Editing a nanobody against a DUF2007 domain-containing protein

The starting design is a 121-residue nanobody that meets its target, a DUF2007 domain-containing protein from Bacteroidota, mainly through its CDR3 loop. All structures and binding outcomes here come from computer prediction, with nothing measured at the bench. Residues are numbered sequentially along each chain, not by an antibody scheme.

Target: MEEQFVLIATAADIYEGEIIRGMLEENGIEATLINKKDSEFLIGEVEVYVPADQVGQSREILKLHDEE

Starting design: EVQLVESGGGLVQAGGFLRLSCELRGSTSSLRVSAWFRQAPGKEREFVAGMGNSPRYAEFVKGRFTISRDNAKSTVYLQMSSLKPEDTAIYFCARYSFNLVELLEESAKYWGRGTQVTVSS

Predicted starting complex, target first:
């Protein structure tokens, strides 16, 4: 059994990260955020992971996003 | 209608300088992540530089190119220096909606038509 998660994108903050996760989950992708920002100094970024076998689908979802 | 318009290409001698520009025209502000790719005749399009929260460069750039952006003009620049004949290619700009770890050719949402850079020896 091998279930791997792959880093596909980063976000500047948790709010942008949650937007990305929401879009992916709305489309059936099980996305996970890892918040690497230092809570005191706010250095770092939020990482978005998806299952390895859904990387291509995840990229297509993010490519087609229409934001106003 | 979103349009990416490259300019600034031309013919230059080895060791020379060029500044490429890519202007975003259209009604969307969500295309904050940019990249430059290049394609020489008979070769695949390859990543040159990208700009999300910070700049990224292909290994072959080795500090010779600098990507920058002017948000007021919706324009991304590629400052090219120490140009070599092997830099000869059509340079394309691309825009992405999110800061992807890999700025892949197939992941770009919009492309420009390209601008020719020719470096003579």
């Amino acid at each position: 059994m091998e279930e791997q998660f792959v880093l596909i994108a980063t976000a500047a903050d948790i709010y942008e990260g949650e937007i990305i996760r929401g879009m992916l989950e709305e489309n059936g992708i099980e996305a996970t955020l890892i918040n690497k920002k230092d809570s005191e100094f706010l250095i770092g970024e939020v990482e978005v992971y998806v299952p390895a076998d859904q990387v291509g689908q995840s990229r297509e979802i993010l490519k087609l996003h229409d934001e106003e | 209608e979103v349009q990416l318009v490259e300019s600034g290409g031309g013919l230059v001698q080895a060791g020379g300088f060029l500044r490429l520009s890519c202007e975003l025209r259209g009604s969307t502000s969500s295309l904050r992540v940019s990249a430059w790719f290049r394609q020489a005749p008979g070769k695949e399009r390859e990543f040159v530089a990208g700009m999300g929260n910070s700049p990224r460069y292909a290994e072959f750039v080795k500090g010779r190119f600098t990507i920058s952006r002017d948000n007021a003009k919706s324009t991304v620049y590629l400052q090219m220096s120490s140009l070599k004949p092997e830099d000869t290619a059509i340079y394309f700009c691309a825009r992405y909606s999110f800061n992807l770890v890999e700025l892949l050719e197939e992941s770009a949402k919009y492309w420009g038509r390209g601008t020719q850079v020719t470096v003579s020896s």

In CDR3, the binder's Phe98 rests against target Ile20, Met23, Leu62 and His65, while Asn99 and Val101 pair with a target strand at Thr10 and Ile8. Binder Glu102 and Leu104 meet target Arg59, and Glu106 and Lys109 hydrogen-bond to target Lys63 and His65. From CDR1, Ser30 and Arg32 reach target Glu67 and Glu16. Every edit is made to the binder, and each design is compared with the incumbent, the best so far.

1. Ser29 in CDR1 has no lasting target contact, and Ser97 in CDR3 only grazes target Leu62, Lys63 and His65. What do Ser29Asn and Ser97Ile do together? Result: Predicted affinity is higher, and this design becomes the incumbent. Ile97 sits against target His65, Asn29 makes no stable contact, and binder Ser30 gains a hydrogen bond to target Glu67. Added nonpolar contact may help, but this design cannot separate the edits.

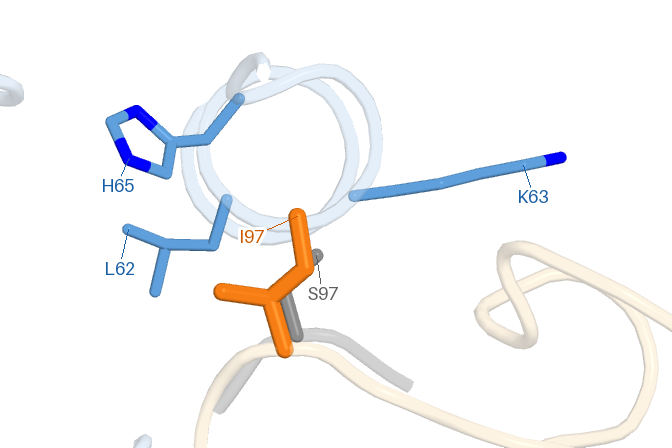
Ser97Ile beside target Leu62, Lys63 and His65, with the old side chain gray, the new one orange and target residues blue. Each close-up shows one of several predicted models, with close polar atoms joined by dashes; a bond that most other predictions lack is treated as absent in the text.

2. Ser107 in CDR3 lightly brushes target Arg59 and Lys63. How does Ser107Leu fare? Result: It scores below the incumbent and is dropped. Leucine does lean on Arg59, but a greasy side chain probably suits this charged patch poorly.

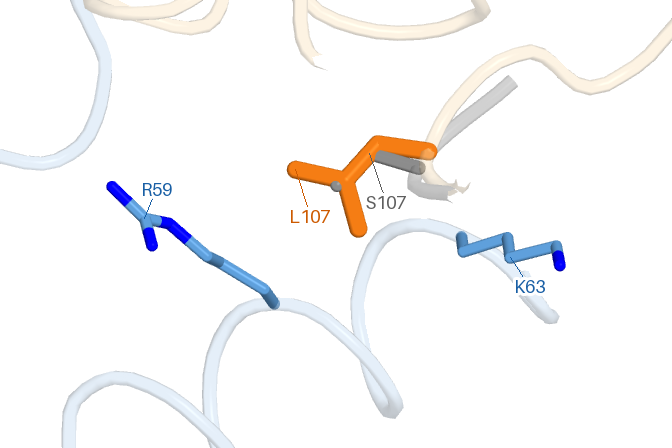
Ser107Leu with target Arg59 and Lys63.

3. Arg32 in CDR1 forms a salt bridge with target Glu16. What follows from Arg32His? Result: The edit is expected to hurt, so Arg32 stays. Histidine holds no target contact, and binder Ser30 loses its hydrogen bond to target Glu67. Shorter and mostly uncharged, histidine is likely a poor substitute near these acidic residues.

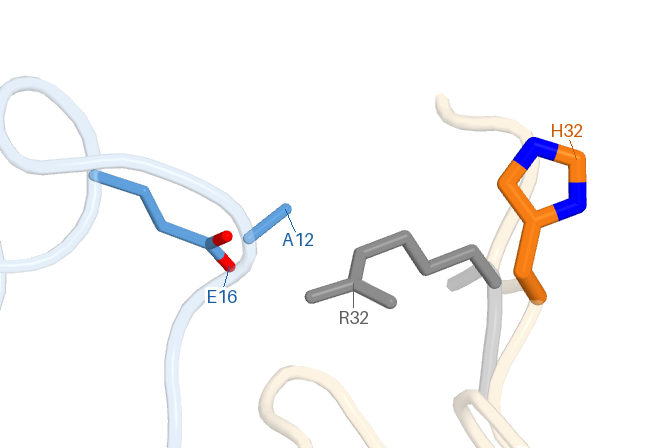
Arg32His with target Ala12 and Glu16.

4. Val101 in CDR3 lies against target Leu7, Ile8 and Ala9, sharing a backbone hydrogen bond with Ile8. What is the effect of Val101Gly? Result: Predicted affinity is far lower, and valine is retained. The variant cannot be placed reliably on the target. Glycine removes the nonpolar side chain and loosens the backbone, which plausibly undermines the strand pairing.

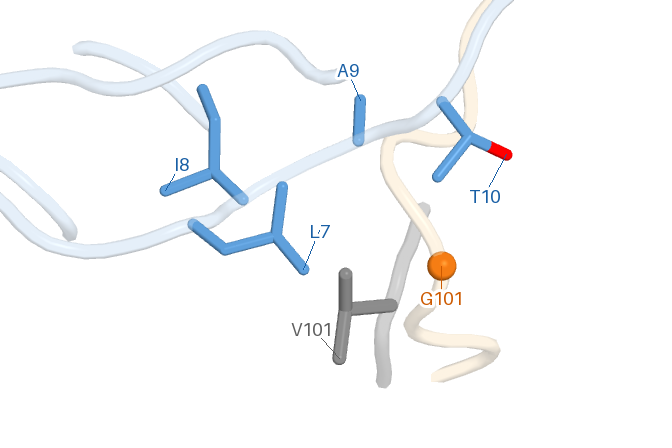
Val101Gly, overlaid on the earlier pose, with target Leu7, Ile8, Ala9 and Thr10.

5. Leu31 in CDR1 rests on target Glu67. How does Leu31Arg compare? Result: This design is expected to be a stronger binder and takes over as incumbent. Arg31 itself only skims target Ala12, but neighbouring Arg32 gains a salt bridge with target Glu67 as Ser30 loses its hydrogen bond there. The benefit may be indirect, with a polar replacement for leucine letting the loop settle differently.

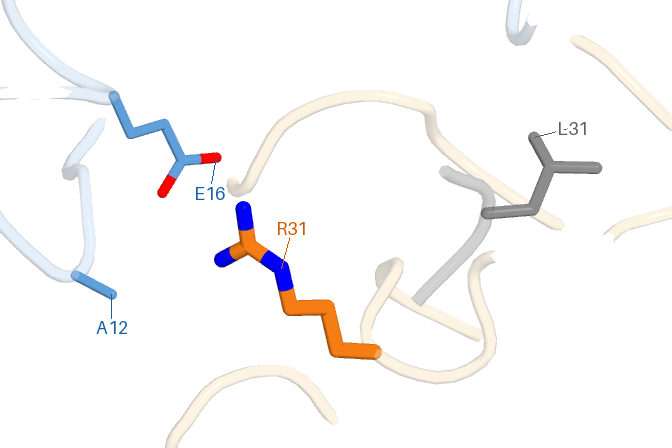
Leu31Arg with target Ala12 and Glu16, the old binder overlaid on the new pose.

6. Ser107 still makes only glancing contact with target Arg59 and Lys63. What about Ser107Asp? Result: The edit is predicted to be tolerated, with no clear gain, and the incumbent stands. Aspartate forms a salt bridge with Arg59 and binder Ala108 gains a backbone hydrogen bond to Lys63, but binder Leu104 loses contact with Arg59. These changes may cancel out.

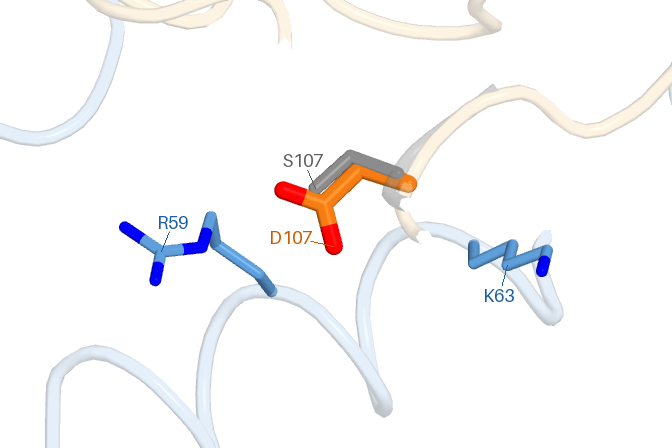
Ser107Asp with target Arg59 and Lys63.

7. Asn99 in CDR3 hydrogen-bonds to target Thr10, both backbone to backbone and through a further bond. What does Asn99Val do? Result: It is predicted to be severely damaging and is discarded. No dependable binding arrangement emerges. Valine's side chain cannot hydrogen-bond, and its branched shape may fit badly beside Thr10.

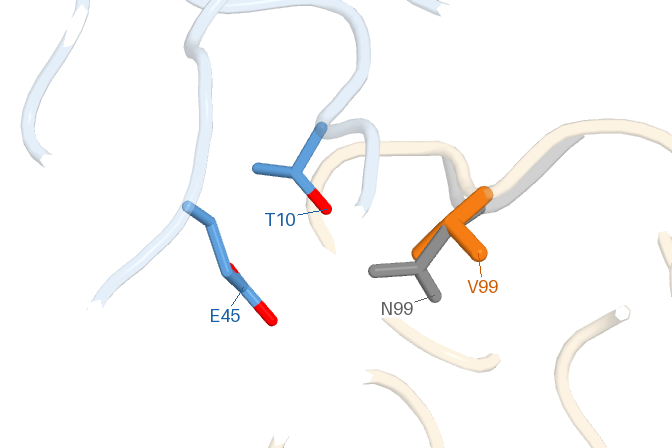
Asn99Val with target Thr10 and Glu45.

8. Arg31 has just a faint contact with target Ala12. What happens when Arg31Asp reverses its charge? Result: Predicted affinity is essentially unchanged, and Arg31 is kept. Aspartate makes no lasting target contact. The earlier gain here therefore probably owes more to replacing leucine with something polar than to positive charge.

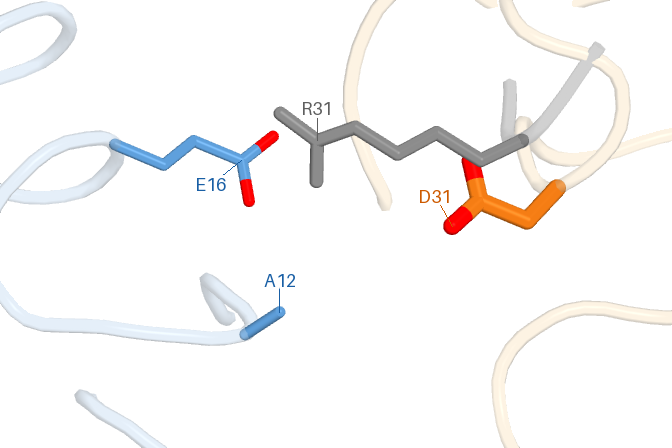
Arg31Asp with target Ala12 and Glu16.

9. Thr28 in CDR1 has no regular target partner, while Leu104 in CDR3 lies along target Arg59. How do Thr28Ile and Leu104Met fare together? Result: The pair scores below the incumbent, and neither is kept. Ile28 grazes target Glu68, and Met104 maintains the Arg59 contact. The contacts do not explain the drop or show which edit is responsible.

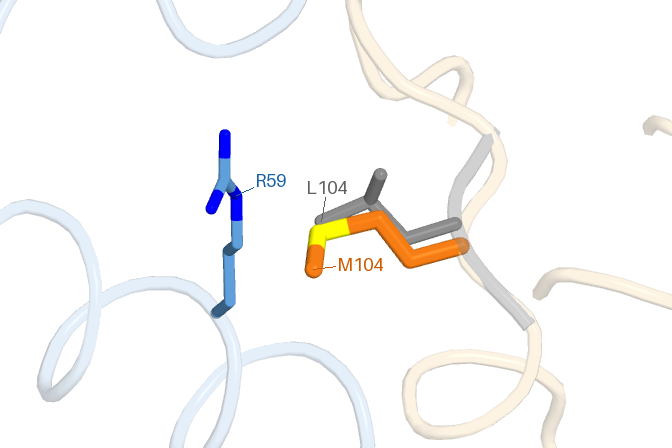
Leu104Met with target Arg59.

10. Asn99 remains hydrogen-bonded to target Thr10. What comes of Asn99Arg? Result: The design is expected to be a weaker binder, so asparagine stays. Arginine preserves the backbone bond and reaches target Ala12, but the second Thr10 bond disappears. Binder Arg32 and Lys109 also lose their links to target Glu67 and His65. Although less harmful than valine, arginine apparently cannot reproduce asparagine's compact polar fit.

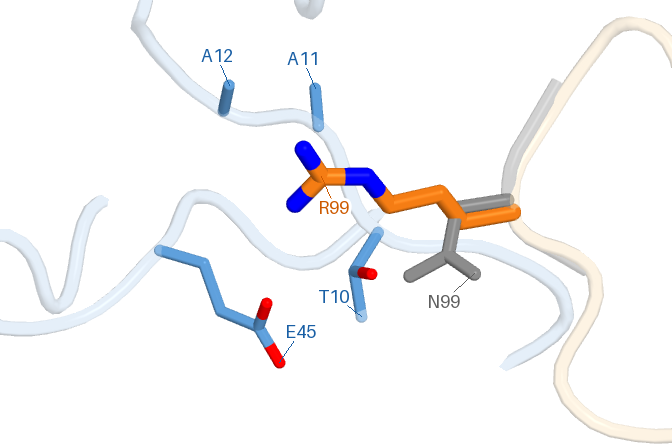
Asn99Arg with target Thr10, Ala11, Ala12 and Glu45.

11. In CDR3, Leu100 brushes target Ile8, Ala9 and Leu62, and Glu106 makes a backbone hydrogen bond to target Lys63. What do Leu100Phe and Glu106Asn bring? Result: The design scores level with the incumbent, which remains in place. Phe100 settles against target Arg59 and Leu62, while Asn106 keeps the Lys63 bond. Binder Arg32 adds a bond to the target Glu67 backbone, and Phe98 reaches target Glu16. Either these additions matter little or the edits offset each other.

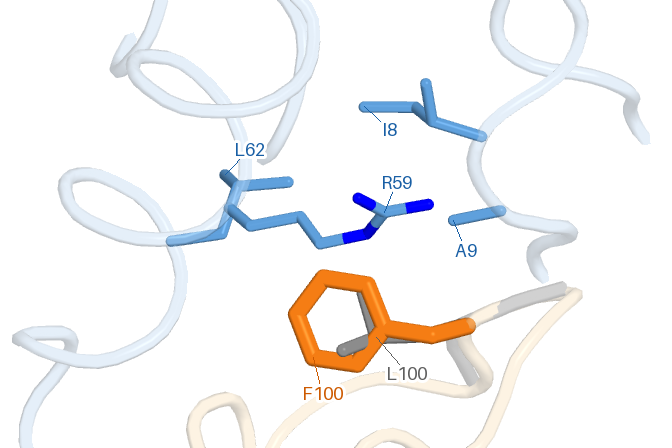
Leu100Phe with target Ile8, Ala9, Arg59 and Leu62.

12. Arg31 skims target Ala12, and Glu102 in CDR3 forms a salt bridge with target Arg59. What is the outcome of Arg31Leu with Glu102Ser? Result: Predicted affinity falls sharply, and both edits are rejected. Leu31 holds no contact, Ser102 only grazes Arg59, and binder Arg32 and Lys109 lose their links to target Glu67 and His65. Restoring leucine undoes an earlier gain and losing the Arg59 bridge probably adds to the cost, though their shares are unknown.

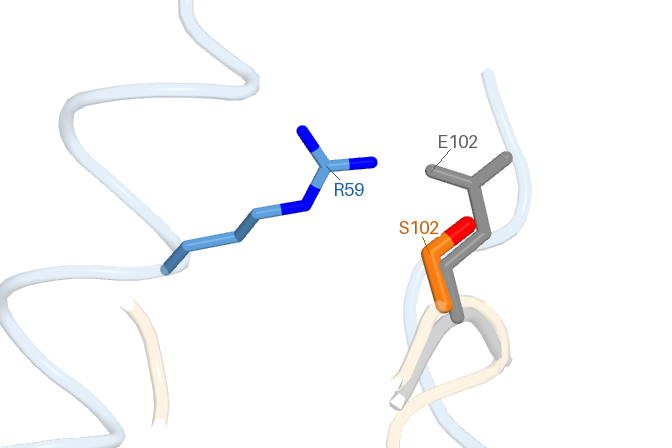
Glu102Ser with target Arg59.

13. Ser34 in CDR1 makes no consistent contact with the target. How does Ser34Met compare? Result: It is predicted to be advantageous, giving a new incumbent. Methionine makes no stable target contact either, yet binder Arg32 gains a hydrogen bond to the target Glu67 backbone, Phe98 reaches target Glu16, and Ala108 bonds to target Lys63. Methionine may support the loops from within the nanobody, but the contacts do not establish this.

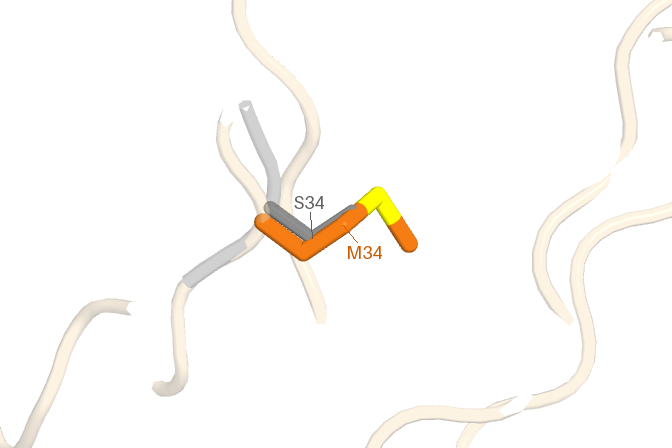
Ser34Met, with no target residue near enough to be drawn.

14. Ile97 in CDR3 sits against target His65. What does Ile97Tyr do? Result: It scores far below the incumbent, and Ile97 is retained. Tyrosine touches target Arg59, Leu62, Lys63 and Asp66 and hydrogen-bonds to the Arg59 backbone. Meanwhile binder Val2 and Ser27 slip from target Glu67 to Glu68, and Arg31 forms a salt bridge with target Glu16. The bulky ring seems to displace the target's tail, at a cost the new contacts do not repay.

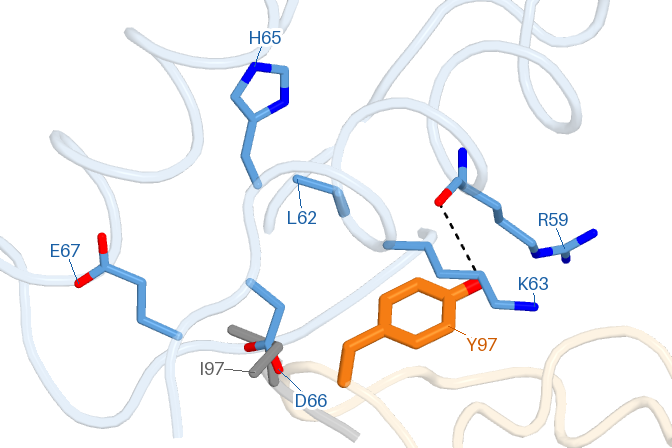
Ile97Tyr with target Arg59, Leu62, Lys63, His65, Asp66 and Glu67.

15. Asn29 in CDR1 now lightly touches target Glu67. What follows from Asn29Ser, which restores the starting residue? Result: The reversal is expected to hurt, and Asn29 stays. Serine grazes Glu67 too, but binder Val2 and Ser27 no longer rest against that residue, and Arg32 loses its bond to the Glu67 backbone. Asparagine may help shape CDR1 so that its neighbours can engage.

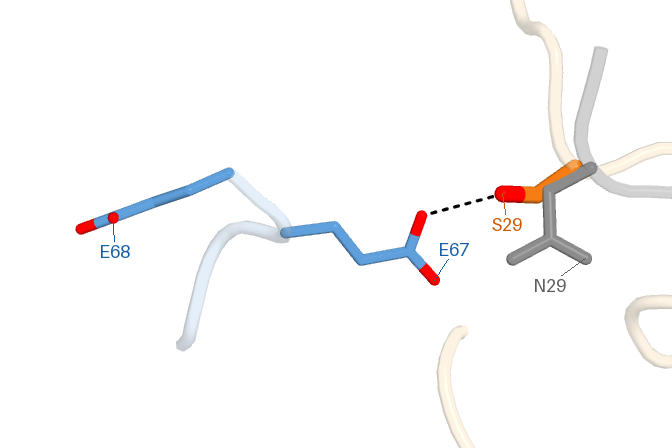
Asn29Ser with target Glu67 and Glu68.

16. In CDR3, Leu100 brushes target Ile8, Ala9 and Leu62, and Ala108 makes a backbone hydrogen bond to target Lys63. How do Leu100Trp and Ala108Tyr fare? Result: This design is expected to be a much weaker binder and is set aside. Its position on the target is left uncertain. One or both large rings may crowd the interface, but neither can be singled out.

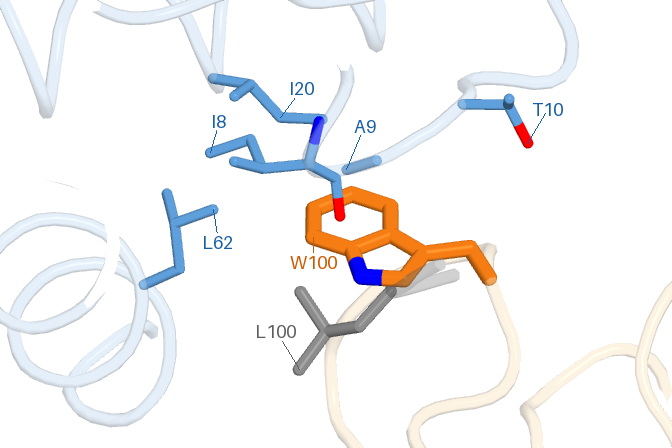
Leu100Trp, overlaid on the earlier pose, with target Ile8, Ala9, Thr10, Ile20 and Leu62.

The best design overall is design 13, which carries Ser29Asn, Leu31Arg, Ser34Met and Ser97Ile. Its predicted affinity is far higher than the starting design's, and its interface is modelled with confidence.

Final design: EVQLVESGGGLVQAGGFLRLSCELRGSTNSRRVMAWFRQAPGKEREFVAGMGNSPRYAEFVKGRFTISRDNAKSTVYLQMSSLKPEDTAIYFCARYIFNLVELLEESAKYWGRGTQVTVSS

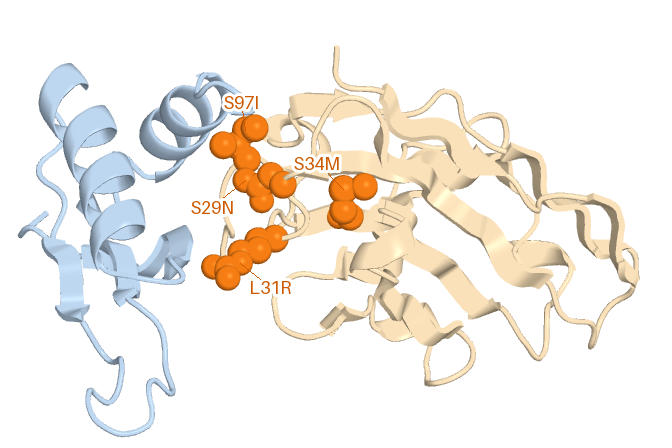
The final complex, with the target pale blue, the binder pale orange and side chains that differ from the start as orange spheres.

The predictions favor a binder that pairs with the target's strand, using a compact hydrogen-bonding Asn99 at Thr10 and a nonpolar Val101 at Leu7 and Ile8. Beside these, binder Phe98 covers the hydrophobic patch of target Ile20, Met23 and Leu62, although that position was never varied, and the medium-sized Ile97 meets target His65. Charge appears useful in specific places: acidic Glu102 opposite target Arg59, and long, basic Arg32, which joins binder Arg95 in salt bridges to target Glu67. Away from close contact, the predictions favor Asn29, a charged residue of either sign at 31, and Met34, probably for their effect on loop shape.

Edits to avoid, on the same computed evidence, are glycine at 101, valine or arginine at 99, histidine at 32, tyrosine at 97, leucine at 31 or 107, and the pairing of Trp100 with Tyr108. Extra contacts alone do not reliably raise predicted affinity for this target.